Antibody recognition of a Burkholderia acyl carrier protein

A phenylalanine, flanked by aspartates and glutamates, is the only aromatic residue in the site considered here on a Burkholderia acyl carrier protein. The binder is an antibody Fv, with residues numbered sequentially along each chain. All structures and effects are computed, so each verdict comes from a prediction of the interface and none from an assay.

Target sequence: MTHTIDITETIHNTCRSVLGIPDLQSDEDFFERGVSSLTIVELQIQIEQLVQRQVPTSKLMAAPTVQGWSQVYREAAAS

Starting design: VH: QVQLVQSGSELKKPGASVKVSCKASGYTFTDRTMNWVRQAPGQGLEWMGWIKPKIGMLTYAQGFTGRFVFSLDTSVSTAYLQISSLKAEDTAVYYCARKLRVRPGRYSSLTGLDVWGQGTTVTVSS VL: DIQMTQSPSTLSASVGDRVTITCRASQSVSNGLAWYQQKPGKAPKLLIYKASNLQSGVPSRFSGSGSGTEFTLTISSLQPDDFATYYCQQDFLIPRTFGQGTKLEIK

In silico complex, binder last:
């Protein structure tokens, strides 16, 4: 049985794992939780491998939350 | 008794500078993002940007990259807005406003601005 | 930038009326939507955050709903203290943007 990949859940789980913040909520600002800009770029690389979509880093910085990134990646064209 | 108290109204000529202060009390100053909002006479609200005091991160809306400078002095729990080379179109009420935090230890970015300063009127005329 | 459009621009109503103000975003802002009340000469006051959450100290006659691009603020039974200008604000993307405002006037 094949399941469609949930972009939001994939991003959320990847963020919690990579950032080491297991209680991260989808509306929390990554920078307020102490995440550096370098870590954001590293996270972007890993997420894009999983969801097979690419977006400008500037769009991710405009909404630095799981909720914001989920919308950005859902709106992006599949690569 | 959380409050933001802004400096008094200013009357300036074109080309001058102004520095608006916003002193916070009743909470830990570094726990909340500080926003600046402009309201020209008879107009709506316009977001100018914010400063995140804990990490020193500044963000300006596009129209406010240049003559507008946010700063802060955490030792006196005060945020500042400096406007240089004042123009007549800078005439407005300038508000500082802090970001709501719903629960301790949570950093939601979707919460709005829960406490506002009383506003500082800057009037620029020849 | 996300444009926020409120309707109506002006609304006349009587004490006791049910009032609805709408806010439309030019693209989805998820549930990142706040509502403010502003009286002449005063700073705005936060009413609603995350589209539907009532801020502490705000009377329960205020409620918010919606997500994505369409949002409403409802006052179930208008009181004299409620005559003011109301603003929505998207709080999802940088830059944050406000609606142009809705002036609620006594009929």

That phenylalanine, F31, lies under heavy CDR-H2, while CDR-H3 follows the acidic stretch D27, E28, D29 and E32. The light chain mainly covers target A62, A63, Q67, G68 and Q71. Each candidate is compared with the reference, the best design so far, which is initially the starting design.

The first candidate carries heavy S108K in CDR-H3, where the serine hydrogen bonds to target D27. The edit is predicted to destabilize the complex strongly, and no reliable pose emerges. Although lysine complements the local charge, it may be too long for a position suited to a short hydrogen bond.

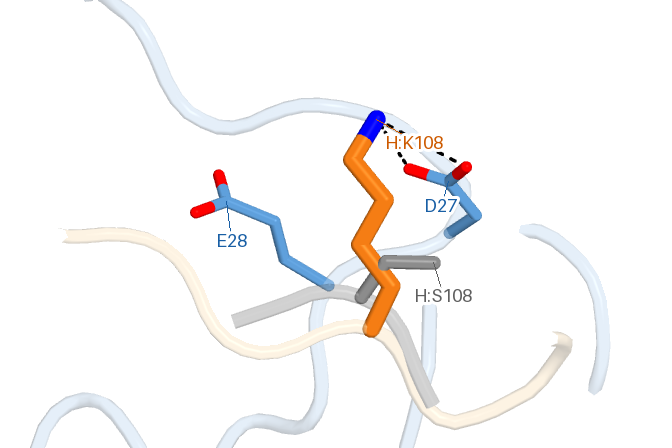
Heavy S108K near target D27 and E28, with the old side chain gray, the new one orange and target residues blue. In every panel, a dashed line is a polar contact in that particular model; the description keeps to bonds found in a majority of the models.

Light L93W replaces a CDR-L3 leucine that rests against target A62 and A63. The predicted effect is large and positive, and this candidate becomes the reference. Tryptophan keeps those contacts and reaches target V72, suggesting that its broad ring covers nonpolar surface that leucine leaves exposed.

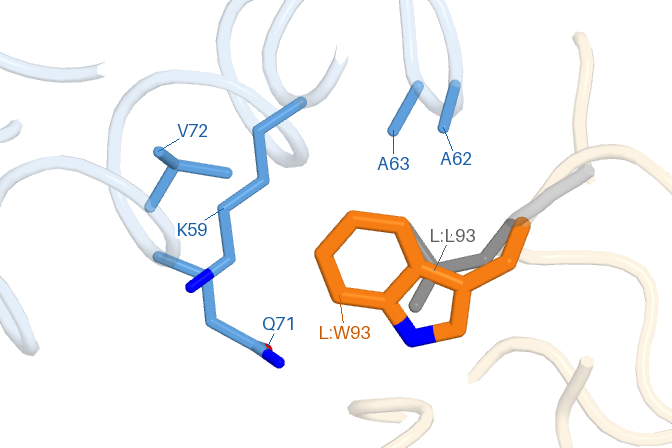
Light L93W with target K59, A62, A63, Q71 and V72.

Heavy V102L lengthens a CDR-H3 residue with no persistent target contact. The predicted effect is neutral, and valine is retained. Leucine also fails to engage the target, which probably explains the indifference.

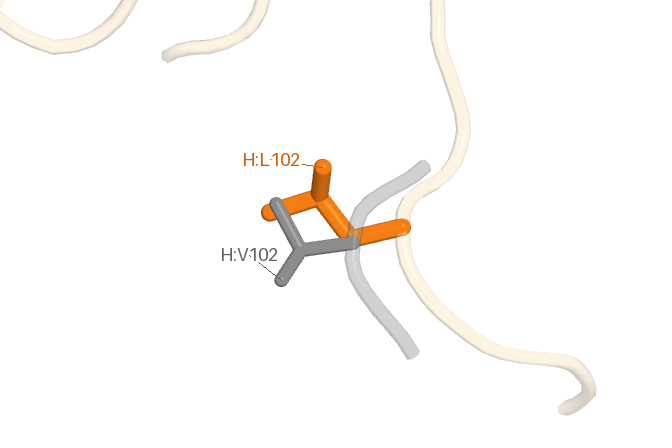
Heavy V102L, with no target residue close enough to draw.

In CDR-L3, light F92T removes a ring that lies against target Q67, G68 and Q71. This is predicted to destabilize the complex severely. Threonine only grazes A62 and A63, and appears too short to cover the helix surface that phenylalanine occupies.

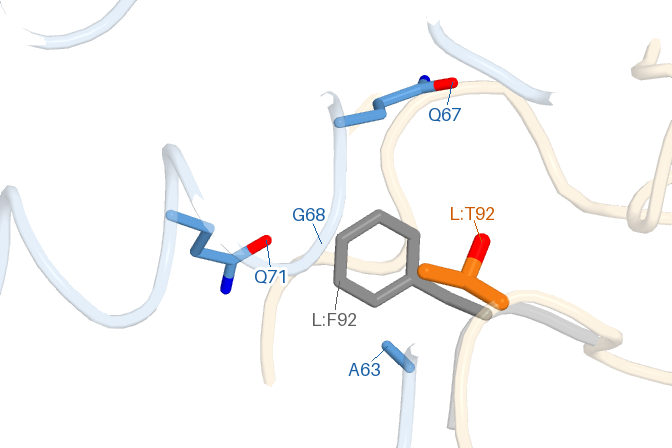
Light F92T with target A63, Q67, G68 and Q71.

Heavy T111S trims a methyl group from a CDR-H3 residue that makes no lasting contact with the target. Predicted stability is essentially unchanged, and the edit is set aside. Serine likewise stays out of the interface.

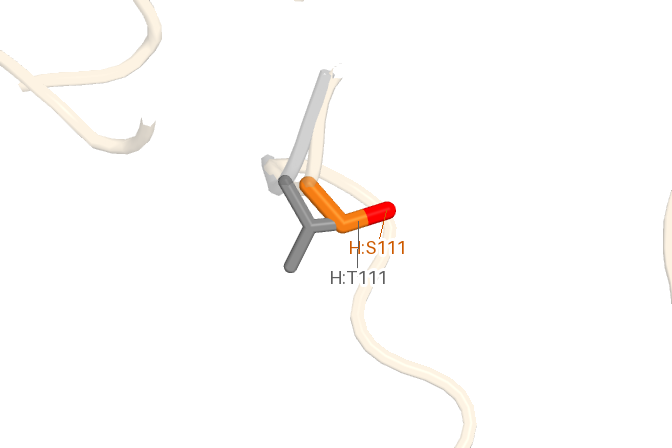
Heavy T111S, with no target residue within drawing range.

Heavy S109D alters a CDR-H3 serine whose main chain hydrogen bonds to that of target D27. The predicted effect is strongly negative. The bond survives, and aspartate contacts target D29 and T65, but its carboxylate now lies near that of D29. Repulsion between them is the likely cost.

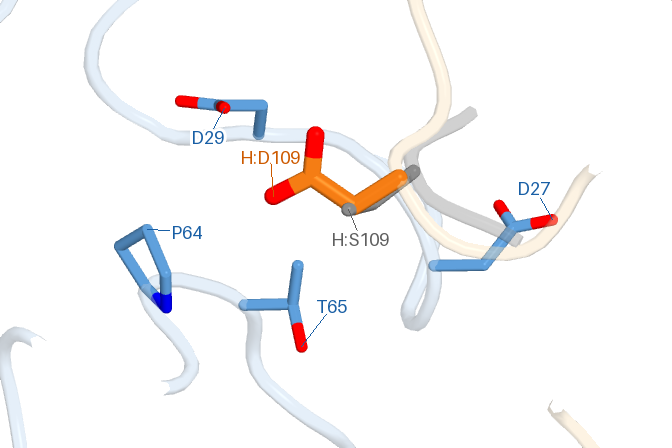
Heavy S109D with target D27, D29, P64 and T65.

Light F92M exchanges the ring on target Q67, G68 and Q71 for a flexible thioether. The prediction shows no appreciable change, and phenylalanine stays. Methionine still lies against both glutamines, implying that nonpolar bulk matters here more than aromaticity.

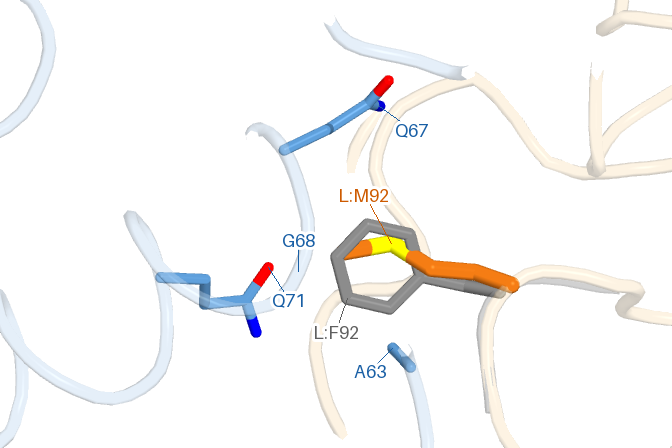
Light F92M with target A63, Q67, G68 and Q71.

Heavy I55K places a charge in CDR-H2, where isoleucine contacts target F31. The edit is predicted to destabilize the complex. Lysine settles against G34 instead and forms no salt bridge, so it may give up a hydrophobic contact with no electrostatic return.

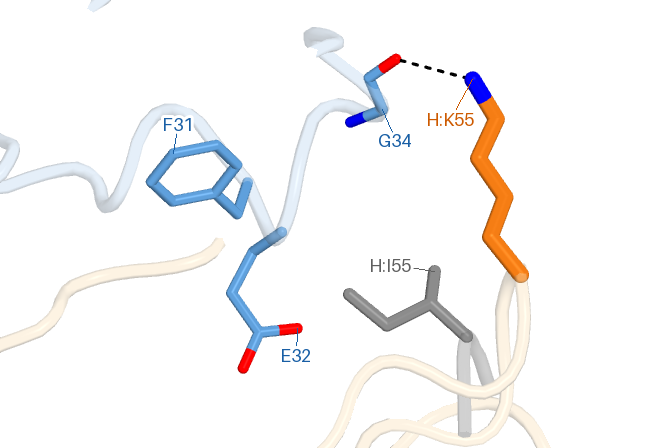
Heavy I55K with target F31, E32 and G34.

With light F92D, a carboxylate replaces the ring covering target Q67, G68 and Q71. A large negative effect is predicted, and the complex has no dependable pose. A short, charged side chain is presumably a poor substitute for nonpolar bulk, particularly against an acidic target.

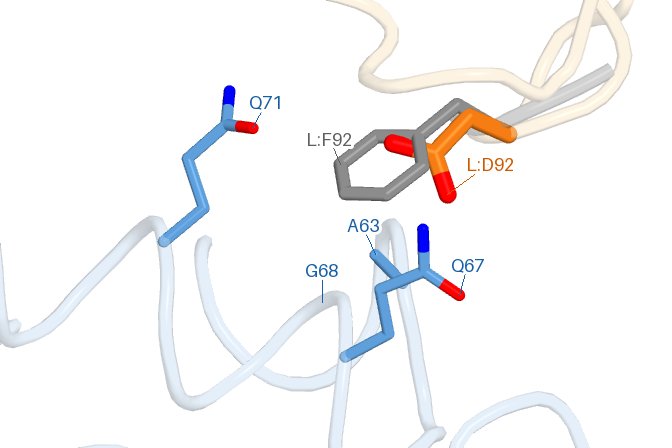
Light F92D, laid onto the reference pose, with target A63, Q67, G68 and Q71.

Light F92Y adds only a hydroxyl to that same ring on Q67, G68 and Q71. The edit is predicted to destabilize the complex greatly. Tyrosine hydrogen bonds to Q71 and to the main chain of Q67 and G68, but heavy Y107 loses its backbone hydrogen bonds with target E28 and D29 and its contact with E32. Accommodating the hydroxyl may shift the antibody, at a cost that the new bonds and some fresh heavy chain packing do not repay.

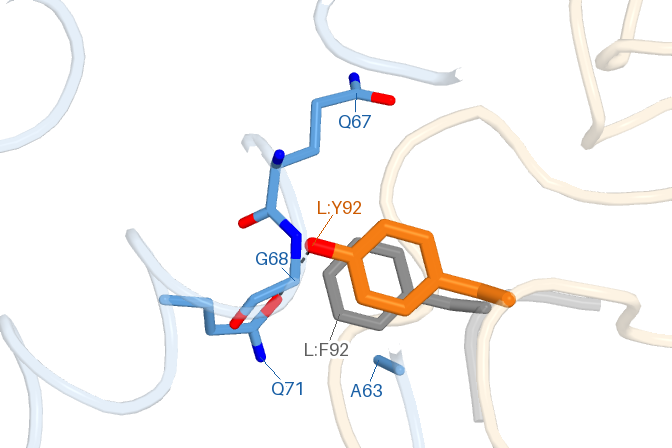
Light F92Y with target A63, Q67, G68 and Q71.

Another candidate combines light S28D, S30A and F92Y. The CDR-L1 serines hydrogen bond to target Q71 and Q67, respectively, and the phenylalanine touches both glutamines and G68. The predicted effect is again strongly negative, with no trustworthy pose. F92Y is damaging alone and could be sufficient explanation, so the cost of the serine edits is unknown.

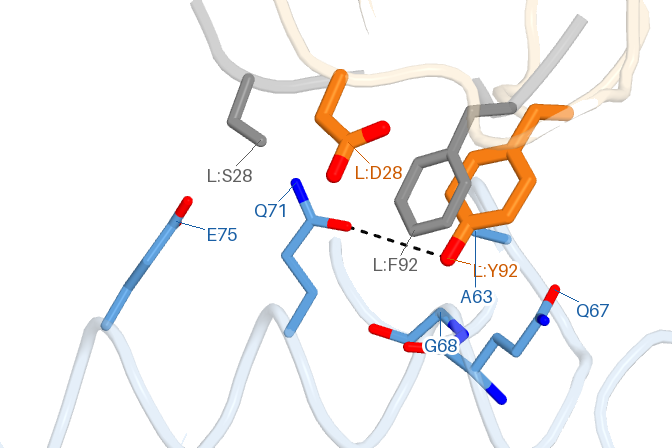
Light F92Y and S28D with target A63, Q67, G68, Q71 and E75.

Light I94Y changes a CDR-L3 isoleucine that touches target A62 and shares a main-chain hydrogen bond with it. The edit is predicted to stabilize the complex and joins W93 in the reference. Tyrosine preserves these interactions, extends to P64 and D29, and hydrogen bonds to D29. A ring with a polar tip plausibly suits this boundary between nonpolar and acidic surface. The heavy chain also adjusts: W50 gains contact with target F31 and E32, T33 trades its hydrogen bond to E32 for packing, and K52 loses its salt bridges to D29 and E32.

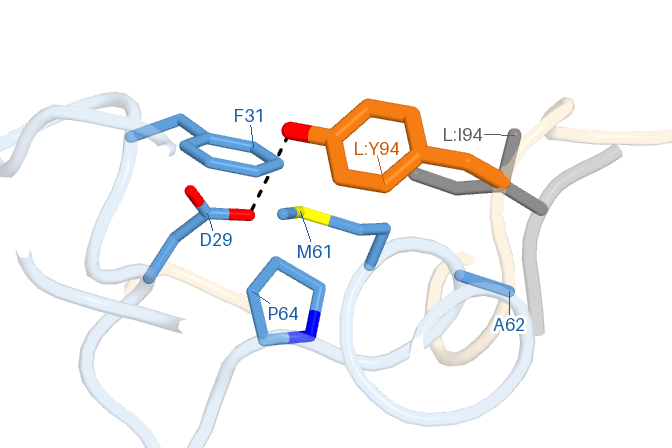
Light I94Y with target D29, F31, M61, A62 and P64.

Heavy I55V shortens a CDR-H2 residue that now only brushes target F31, E32 and G34. The predicted effect is negligible, and isoleucine remains. Valine makes no stable contact, but there seems to be little left to lose.

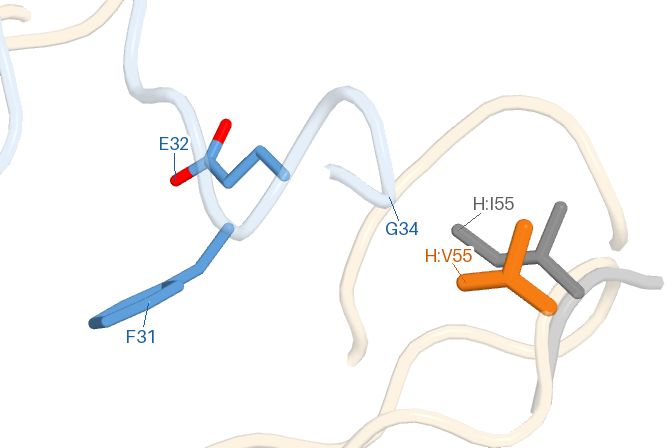
Heavy I55V with target F31, E32 and G34.

Heavy W50H, heavy K99A and light K50L are introduced together. The CDR-H2 tryptophan lies against target F31 and E32, the CDR-H3 lysine forms a salt bridge with E32, and the CDR-L2 lysine forms one with D27. The combination is predicted to destabilize the complex sharply. None of the replacements holds a target contact, and heavy K52 regaining its salt bridges evidently does not compensate. Lost charge pairing and lost aromatic packing are both plausible causes and cannot be separated.

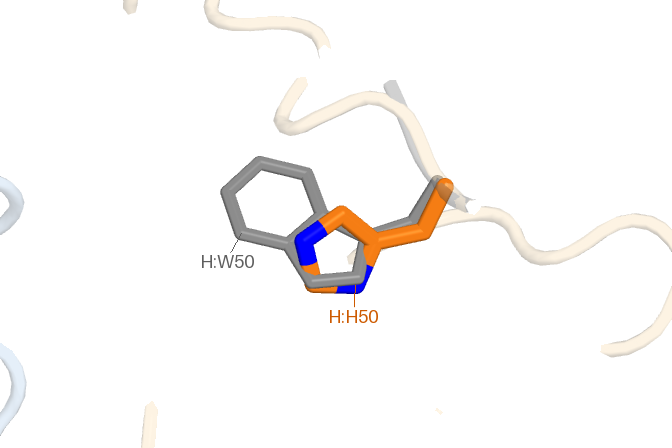
Heavy W50H, with the old binder laid onto the new pose and no target residue near enough to draw.

The next candidate joins heavy S109G with light S28K and N31F. Heavy S109 touches target D29 and bonds to the D27 main chain, while in CDR-L1, S28 hydrogen bonds to Q71 and N31 to Q67. The net predicted effect is neutral, and the reference stands. Glycine and lysine keep the backbone hydrogen bonds, whereas phenylalanine makes no steady contact and light S30 loses its bond to Q67. These side-chain interactions appear dispensable, although opposing effects could be cancelling.

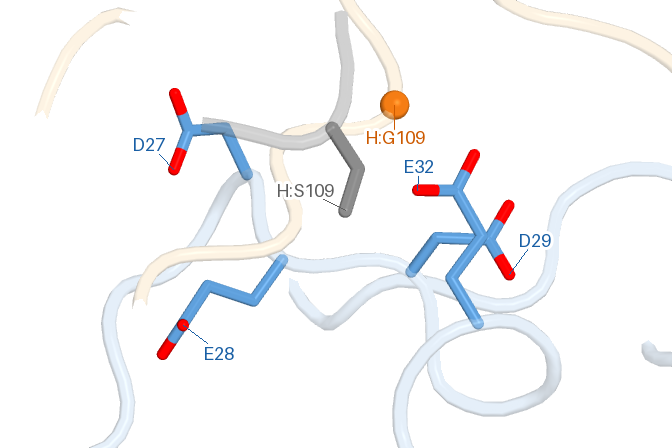
Heavy S109G with target D27, E28, D29 and E32.

Heavy R32H, K52L and T111S span all three heavy CDRs. Of the old residues only K52 engages the target, lying against E32 and hydrogen bonding to its main chain. The predicted effect is positive, and all three edits enter the reference. Leucine keeps the packing on E32, while histidine and serine make no persistent contact. Heavy R101 now meets E32, though close to the like charge of target R33, and heavy R106 exchanges its interactions with D23 for a hydrogen bond to Q25. The contacts do not clearly explain the gain. T111S is neutral alone in an earlier reference, which hints at the other edits without isolating either.

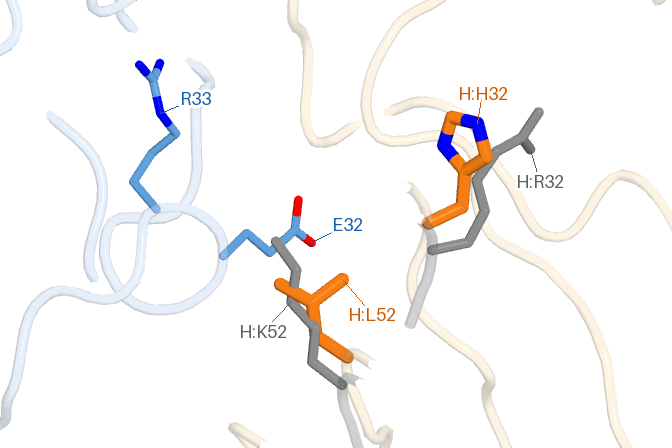
Heavy K52L and R32H with target E32 and R33.

This candidate is the best overall, carrying light L93W and I94Y and heavy R32H, K52L and T111S. Its interface is modelled with confidence, and it is predicted to form a much more stable complex than the starting design.

Final design: VH: QVQLVQSGSELKKPGASVKVSCKASGYTFTDHTMNWVRQAPGQGLEWMGWILPKIGMLTYAQGFTGRFVFSLDTSVSTAYLQISSLKAEDTAVYYCARKLRVRPGRYSSLSGLDVWGQGTTVTVSS VL: DIQMTQSPSTLSASVGDRVTITCRASQSVSNGLAWYQQKPGKAPKLLIYKASNLQSGVPSRFSGSGSGTEFTLTISSLQPDDFATYYCQQDFWYPRTFGQGTKLEIK

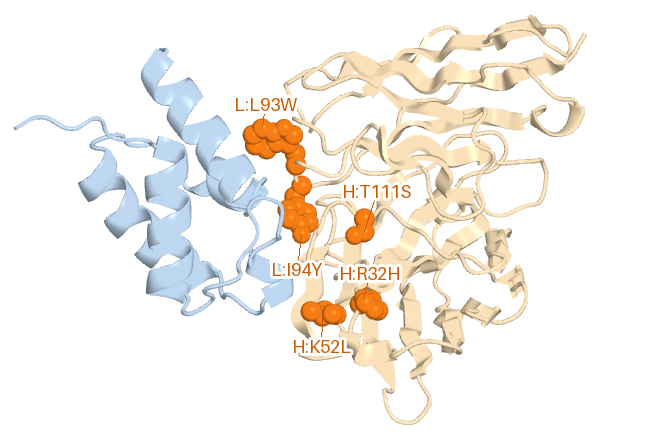
The final complex, with the target pale blue, the binder pale orange and side chains that differ from the start as orange spheres.

The predictions favor a binder that covers the target's nonpolar surface through CDR-L3: tryptophan at light 93 against A62, A63 and V72, tyrosine at light 94 between P64 and D29, and phenylalanine or methionine at light 92 against Q67 and Q71. Along the acidic stretch, they favor small, uncharged residues at heavy 108 and 109, with main-chain pairing to D27. They also support keeping, as a group, heavy W50 against F31 and the lysines at heavy 99 and light 50 that pair with E32 and D27. Heavy 102 and 111 tolerate conservative edits. The choices to avoid are short or polar residues at light 92, including tyrosine, an acid at heavy 109 beside D29, and lysine at heavy 55 or 108, where the target's acidity alone is not enough to make a positive charge favorable.